# Fitting an antibody Fv to a halobacterial output domain

How does an antibody grip a surface where charged side chains, exposed backbone and small nonpolar patches lie side by side? Each polar group it covers gives up water and needs a new partner, while each nonpolar patch needs a close fit. That is the problem posed by this site on the halobacterial output domain-containing protein from Salinigranum.

Target sequence: MSDNVLVRAHFDPRSDRSVSVAVAETLSLVVESAIDLPPLAHSIDTDSLDALFAPHTGPPPSELQLTFPYQQWQVTVSGAGEIRISDRSGHWVPND

Starting Fv: VH: QVQLQESGPGLVKPSQTLSLTCSFSGFSTSLSYMAAGWIRQPSGKGLEWLAYIFSDGDTDYNPSLKSRLTISKDTSKNQVSLKITSVTAADTAVYFCARVDGMVFDYWGQGTLVTVSS VL: DIQMTQSTSSLSASVGDRVTITCRASQRIYKALAWYQQKPGKAVKLLIYYANRLQSGVPSRFSGSGSGTDYTLTISSLQQEDFATYFCQQSYNLPNTFGQGTKLEIK

A model of the two together, with the target as the first chain:
Amino acid sequence: MSDNVLVRAHFDPRSDRSVSVAVAETLSLVVESAIDLPPLAHSIDTDSLDALFAPHTGPPPSELQLTFPYQQWQVTVSGAGEIRISDRSGHWVPND
Amino acid sequence: QVQLQESGPGLVKPSQTLSLTCSFSGFSTSLSYMAAGWIRQPSGKGLEWLAYIFSDGDTDYNPSLKSRLTISKDTSKNQVSLKITSVTAADTAVYFCARVDGMVFDYWGQGTLVTVSS
Amino acid sequence: DIQMTQSTSSLSASVGDRVTITCRASQRIYKALAWYQQKPGKAVKLLIYYANRLQSGVPSRFSGSGSGTDYTLTISSLQQEDFATYFCQQSYNLPNTFGQGTKLEIK
Repeated sequence: MSDNVLVRAHFDPRSDRSVSVAVAETLSLVVESAIDLPPLAHSIDTDSLDALFAPHTGPPPSELQLTFPYQQWQVTVSGAGEIRISDRSGHWVPND
Repeated sequence: QVQLQESGPGLVKPSQTLSLTCSFSGFSTSLSYMAAGWIRQPSGKGLEWLAYIFSDGDTDYNPSLKSRLTISKDTSKNQVSLKITSVTAADTAVYFCARVDGMVFDYWGQGTLVTVSS
Repeated sequence: DIQMTQSTSSLSASVGDRVTITCRASQRIYKALAWYQQKPGKAVKLLIYYANRLQSGVPSRFSGSGSGTDYTLTISSLQQEDFATYFCQQSYNLPNTFGQGTKLEIK
């Protein structure tokens, strides 16, 4: 049984939308209520994340992947323009 | 300016393969960075999701039709395609393609009617 | 599979009315809910995503709310162009499923 993928969202590395904003928006899709979620910056350097996926000289390689934990989830960002949110280590607890 | 356009056969005989194509135009983003999906609506009935194809080429299918469905994309032509094998009258519907983001359908085509009849 | 139920199949209203359309999921969907507008001969239009977020280009008279299993779409002051069929859709689990639709008709 592979990890349970909850959401797949997409971004264009060439757009004016930063990938860190896209990640934050995608994380908002997996929460139930107005629970006080920590800022994304507590889990990853958002300036570095943005720089990695919007490089000065063009889009990132499609095989580039960055995976980091955020709360109970695992976040994966790929050079193919995908943000994937999945369960981390089976500790899924719905926020009511 | 942003447009999705379905193209299909209109009429298909039972047991044949239904082939549909969706052309993307006017998007500033390449199909390489987009996901797409297919939805159908039989006459007088609700909407039924059929398939997703994601930016990396990964796919998901509605389990009730999975063995009959194939979704694919050709990024050089900005096209997404759906094939449904062994069609019956139950496959008569309007077929829509749509862009997918966050698992919602944010841009839709106008739909194309496919009728399965002998 | 998660069933989405729109208990009202048809609703009559007048221009200027406040209209509320409801959608109920057979299990909790954690705000993974969208609202769509369908008019004959036109492309379906996304109105609301993530239960309460307004899609770009959609008039502010449209709003969404809800949590758990119960969700609503509200049109605060109905306009002539708002007569259409409205569908909810859950995206929490595959297969992603739609409500049956609510047709909003002119009184």

Every structure here is modeled, and every verdict on binding is a prediction drawn from those models, with nothing measured. Numbering is sequential along each chain. Residues marked VH or VL belong to the antibody, and all others to the target.

At the start, the VH loops cover a target strand bearing Arg8 and His10 and reach loops around Asp12 and Ala80. VL meets helical Ser28 and Leu29, along with nearby Glu32. Each round mutates the parent, meaning the best design so far.

1. How does VH Thr29Tyr + Met34Leu + Ala35Asn compare with the parent? It is predicted to bind far more weakly. In the parent's CDR-H1, VH Thr29 rests against Asp12, VH Ala35 sits against His10, and VH Met34 grazes that histidine. The variant cannot be placed reliably, so its contacts are unknown, but tyrosine and asparagine may crowd spaces suited to smaller residues.

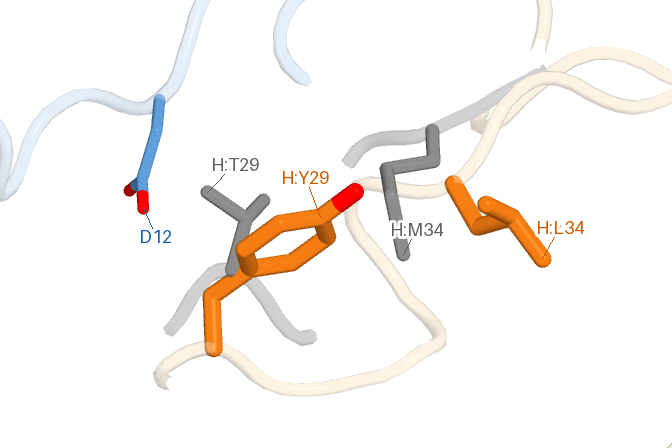
Overlay of VH Thr29Tyr + Met34Leu near target Asp12, with old side chains gray, new ones orange and target residues blue. The close-ups each come from a single predicted structure, whose polar contacts are dashed; only those that persist from model to model count as bonds in the text.

2. Should VH Ser28Lys + VL Tyr50Thr + VL Tyr92Met be considered a downgrade? Yes, a large predicted downgrade, with no dependable bound structure. The parent's VH Ser28 only brushes Asp12, as VL Tyr92 does Leu6 and Trp92, whereas VL Tyr50 in CDR-L2 lies against Leu29. Threonine may be too short to cover that leucine, though the mutations cannot be judged separately.

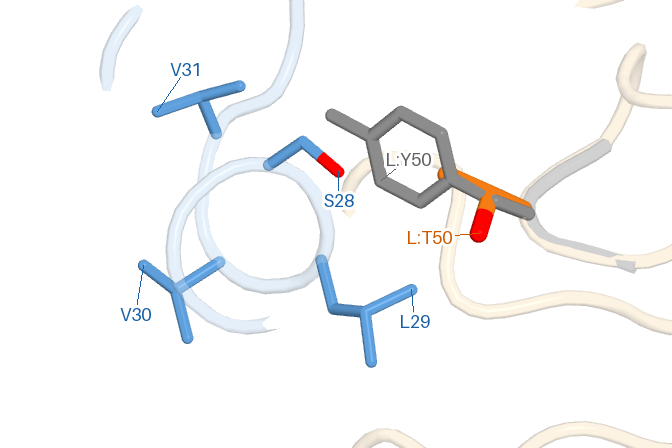
Overlay of VL Tyr50Thr beside target Ser28, Leu29, Val30 and Val31.

3. Which ranks higher, the parent or VH Ala35Ser + VL Tyr30Arg + VL Lys31Arg? The parent is predicted to bind much more strongly. Its CDR-L1 sets VL Tyr30 against Pro94 and VL Lys31 against Glu32. The variant's placement is uncertain, but it gives up a ring well suited to proline and adds a hydroxyl where VH Ala35 meets His10. Either could be costly.

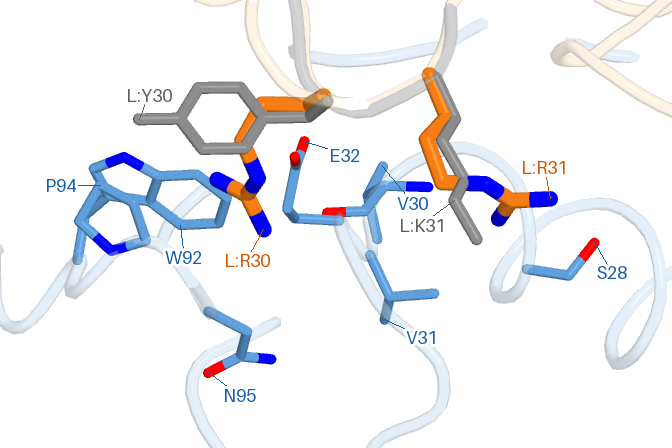
Overlay of VL Tyr30Arg + Lys31Arg with target Ser28, Val30, Val31, Glu32, Trp92, Pro94 and Asn95.

4. Does predicted binding drop with VH Asp56Trp + VH Gly102Met + VL Arg53Gly? Yes, it drops steeply, and no convincing complex emerges. Removing the charge of VH Asp56 could ease repulsion from Glu82, but tryptophan is bulky. Methionine may also overfill the space where VH Gly102 skims Arg8, Ala9 and Leu29, and the hydrogen bond from VL Arg53 to Ser28 is presumably lost.

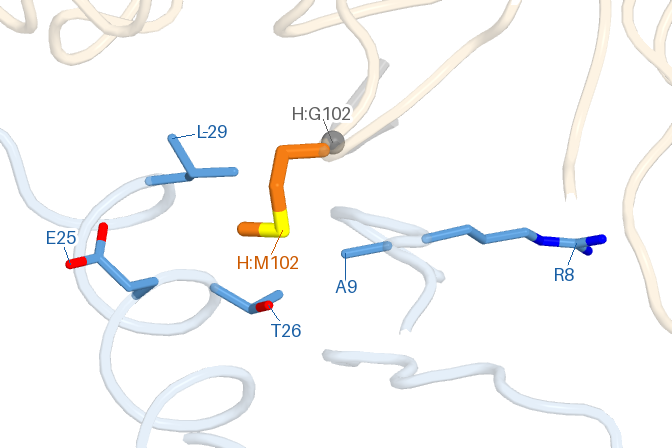
Overlay of VH Gly102Met among target Arg8, Ala9, Glu25, Thr26 and Leu29.

5. Is modeled binding better after VH Ala35Gly + VL Ala32Met? No, it is worse. Glycine removes the methyl group lying against His10, while methionine adds bulk at a position with no consistent target contact. Lost packing or a disturbed CDR-L1 could be responsible, but the model is too uncertain to say.

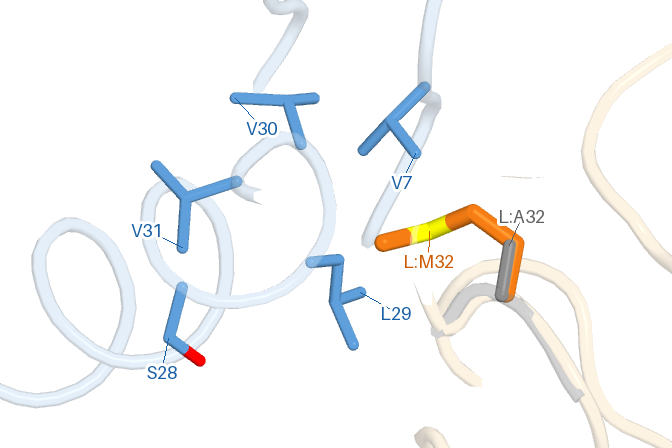
Overlay of VL Ala32Met with target Val7, Ser28, Leu29, Val30 and Val31.

6. Does VH Ser55Thr + VH Asp58Glu + VL Arg28Lys reduce the predicted hold on the target? Yes, greatly. In the parent's CDR-H2, VH Ser55 hydrogen-bonds to His10 and the Ala80 backbone, and VH Asp58 forms a salt bridge with Arg8. VL Arg28 has no regular partner. The new contacts are unresolved, but polar bonds depend on geometry, so even one extra carbon might misalign them.

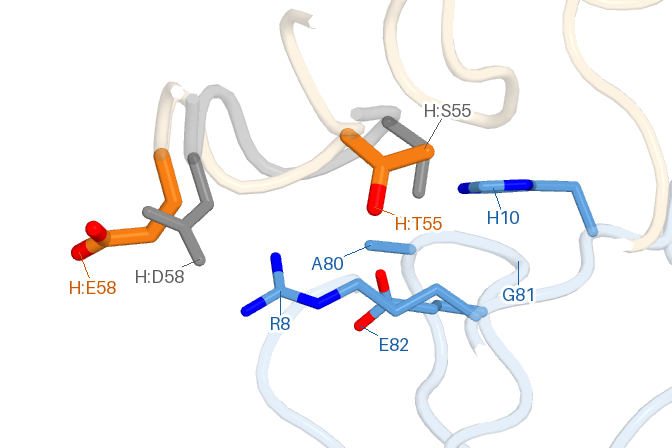
Overlay of VH Ser55Thr + Asp58Glu near target Arg8, His10, Ala80, Gly81 and Glu82.

7. How does VH Met34Ser + Ala35Asn fare against the parent? Its computed binding is far weaker, and it finds no clear position on the target. Both original residues meet His10, VH Met34 only lightly. Asparagine at VH 35 is shared with round 1, which casts suspicion on it, although both variants also lose the methionine.

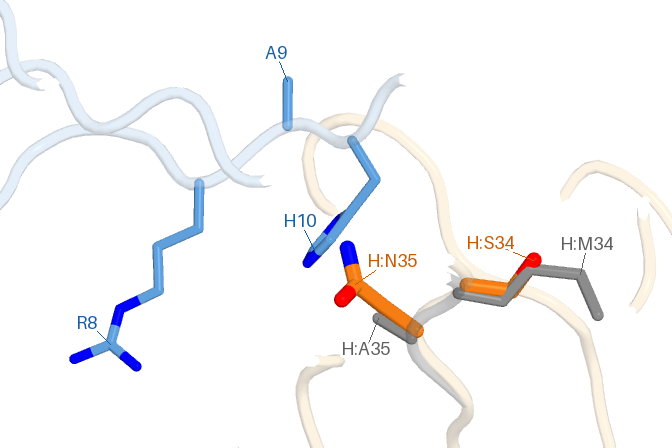
Overlay of VH Met34Ser + Ala35Asn beside target Arg8, Ala9 and His10.

8. Would VH Ser28Phe + Phe54Leu count as a step down? Yes, the prediction is a long step down. VH Ser28 makes only glancing contact with Asp12, but VH Phe54 lies against Arg8. An aromatic face suits arginine's flat, charged end in a way leucine cannot. Without a trustworthy model of the complex, that explanation remains an inference.

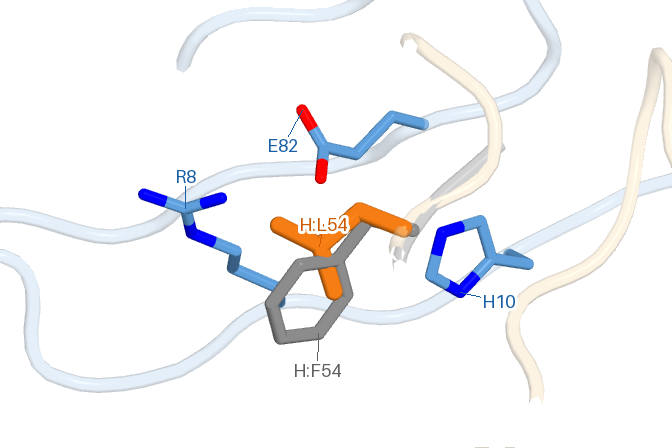
Overlay of VH Phe54Leu near target Arg8, His10 and Glu82.

9. Which is expected to bind more strongly, VH Phe54Val + VL Arg28Ile + VL Tyr92Glu or the parent? The parent, by a wide margin. Arg8 again loses its aromatic partner, and a charge replaces the CDR-L3 tyrosine that brushes Leu6 and Trp92. The variant's orientation is unsettled, but the result fits a preference for phenylalanine at VH 54.

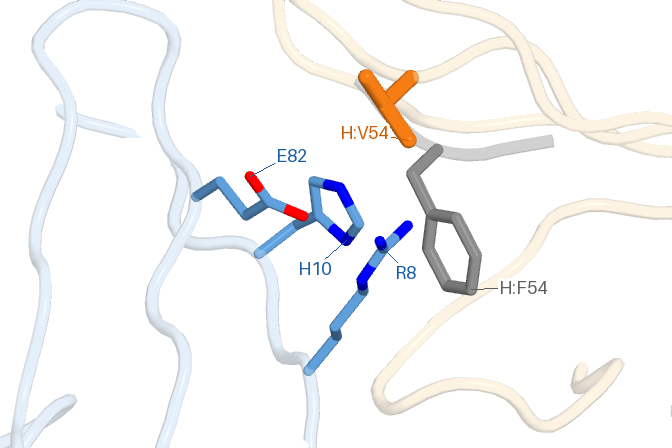
Close-up of VH Phe54Val with target Arg8, His10 and Glu82.

10. Does predicted binding fall with VH Ser32Ala + VH Gly102Ala + VL Lys31Arg? No, it climbs sharply, and this variant becomes the parent. In CDR-H3, VH Ala102 forms a backbone-to-backbone hydrogen bond with Arg8 in place of glycine's faint contacts, perhaps because the less flexible alanine steadies the loop. VL Arg31 keeps the contact with Glu32, adds packing against Val31 and hydrogen-bonds to that valine's backbone. VH 32 still only grazes Ala80. No single mutation can take the credit, and VL Lys31Arg also appears in the unfavorable round 3.

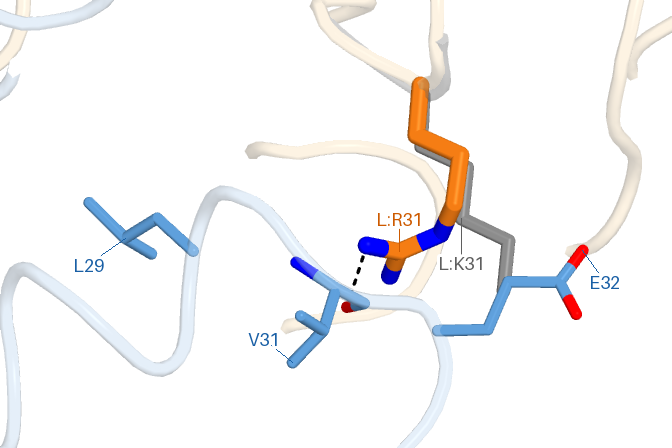
Overlay of VL Lys31Arg beside target Leu29, Val31 and Glu32.

11. Is computed binding better after VH Thr29Ser + Ala35Ser? No, it is far worse. In the new parent, VH Thr29 both packs against Asp12 and hydrogen-bonds to it. Serine keeps the hydroxyl but loses a methyl there, while at VH 35 it adds polarity against His10. No reliable structure results, but small nonpolar contacts may matter at either position.

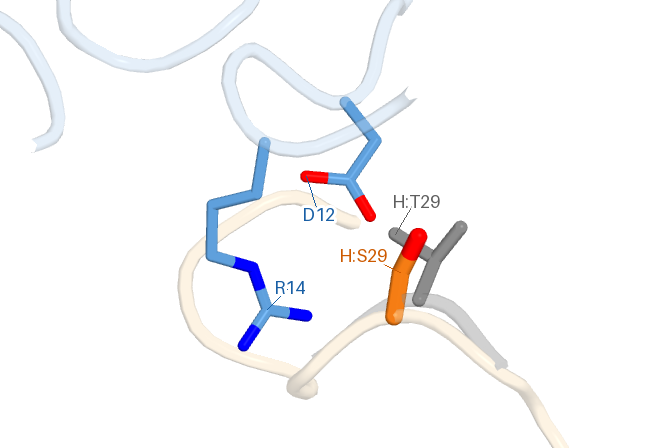
Overlay of VH Thr29Ser near target Asp12 and Arg14.

12. Does VH Tyr33Leu + VH Ser55Thr + VL Arg53Leu loosen the modeled grip? Yes, severely, leaving the binding geometry in doubt. In the parent, VH Tyr33 spans Pro13, Arg14 and Ala80, while VH Ser55 and VL Arg53 hydrogen-bond to the backbones of Ala80 and Ser28, respectively. Leucine's side chain offers neither a broad ring nor a hydrogen-bond donor, so several contacts probably suffer together.

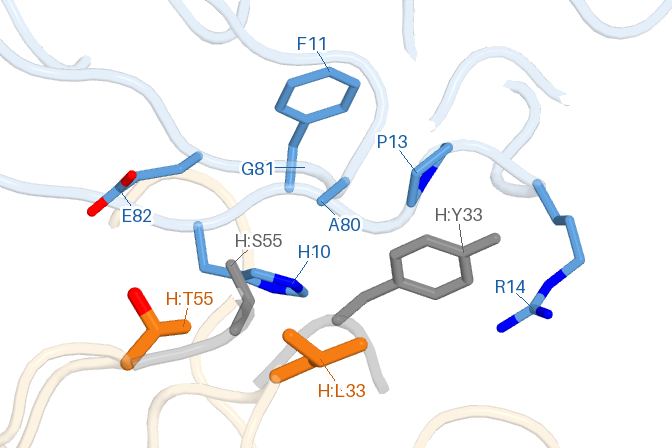
Close-up of VH Tyr33Leu + Ser55Thr with target His10, Phe11, Pro13, Arg14, Ala80, Gly81 and Glu82.

13. How does VH Ser30Pro + VL Arg31Lys compare with the parent? It is predicted to bind more tightly, and both mutations carry forward. VH Pro30 rests against Arg14, where serine only skims Asp12 and Arg14, and its ring may stiffen CDR-H1. The restored VL Lys31 trades the Val31 contacts for a salt bridge to Glu32 and a hydrogen bond to that glutamate's backbone. Elsewhere, the VH Ser28 backbone gains a hydrogen bond to Arg14, and VL Arg53 gains one to target Ser28, plus contact with Leu29. Either mutation, or both, could explain the improvement.

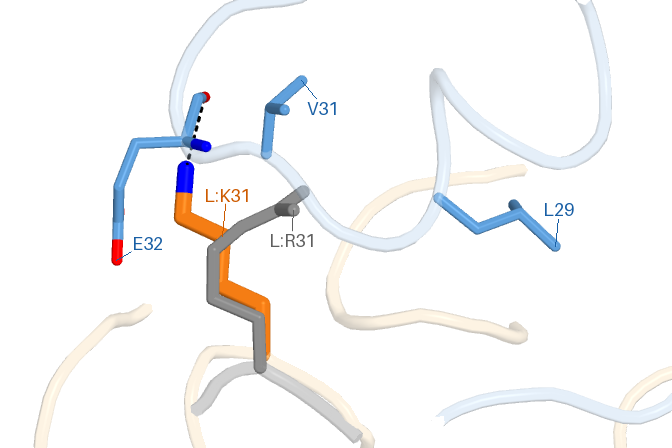
Close-up of VL Arg31Lys beside target Leu29, Val31 and Glu32.

14. Is VH Thr29Arg + Met34Leu + Phe54Ser a downgrade? Yes, a major one in the prediction, with no credible bound arrangement. Arginine might seem a natural partner for Asp12, but it may be too long to replace threonine's close fit. The variant also changes the methionine bordering His10 and removes the ring against Arg8, so the cause is ambiguous.

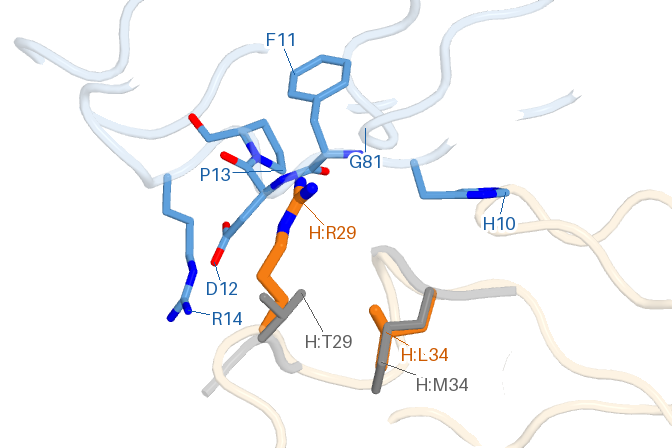
Overlay of VH Thr29Arg + Met34Leu with target His10, Phe11, Asp12, Pro13, Arg14 and Gly81.

15. Which ranks higher, VH Phe54His + Ala102Gln or the parent? The parent is predicted to bind far more strongly. Yet VH His54 still lies against Arg8, and VH Gln102 keeps the backbone bond while reaching Ala9 and Leu29. VH Asp101 gains a hydrogen bond to His10, though VH Asp58 loses its packing against Arg8. These contacts do not explain so large a loss. One possibility is the cost of burying more polar side chains.

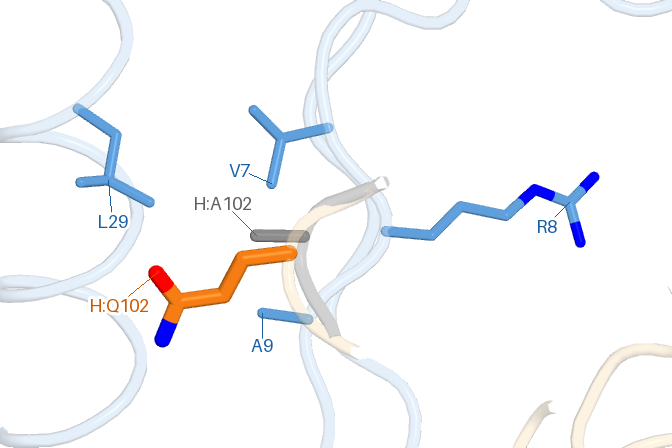
Close-up of VH Ala102Gln among target Val7, Arg8, Ala9 and Leu29.

The best design overall comes from round 13 and is predicted to bind far better than the start. It carries VH Ser30Pro + Ser32Ala + Gly102Ala, with VL 31 back at its original lysine.

Final Fv: VH: QVQLQESGPGLVKPSQTLSLTCSFSGFSTPLAYMAAGWIRQPSGKGLEWLAYIFSDGDTDYNPSLKSRLTISKDTSKNQVSLKITSVTAADTAVYFCARVDAMVFDYWGQGTLVTVSS VL: DIQMTQSTSSLSASVGDRVTITCRASQRIYKALAWYQQKPGKAVKLLIYYANRLQSGVPSRFSGSGSGTDYTLTISSLQQEDFATYFCQQSYNLPNTFGQGTKLEIK

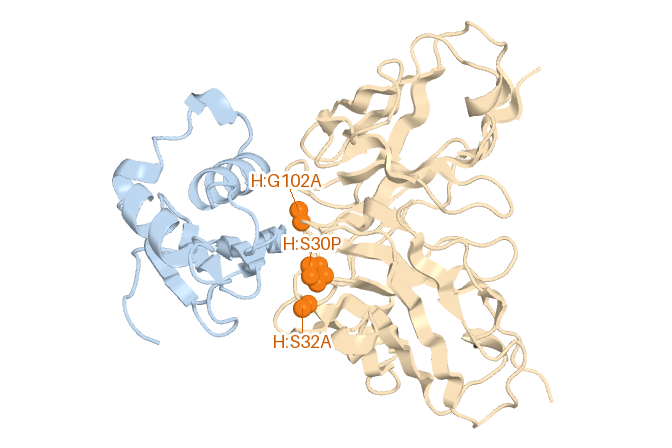
The whole final complex, with the target pale blue, the Fv pale orange and side chains that differ from the start as orange spheres.

What does this target want from a binder? Along its strand, the predictions favor surrounding Arg8 with aromatic VH Phe54, nonpolar VH Met103 and salt bridges from VH Asp56 and VH Asp58. Small VH Ala35 fits against His10, while VH Asp101 and VH Ala102 hydrogen-bond to the strand's backbone.

At the target's loops, they favor compact, polar VH Thr29 at Asp12, rigid VH Pro30 at Arg14, the broad ring of VH Tyr33 across Pro13, Arg14 and Ala80, and the small hydroxyl-bearing VH Ser55 at the Ala80 backbone. Around the helix, aromatic VL Tyr49 and VL Tyr50 cover Leu29, VL Arg53 hydrogen-bonds to Ser28, and positive VL Lys31 pairs with Glu32.

The predictions disfavor variants that replace the contacting aromatic rings, alter VH Thr29 or VH Ala35, put a long side chain at VH 102, or enlarge the polar residues of CDR-H2. Because every round combines mutations, these preferences are inferred, but together they favor close fit over added bulk.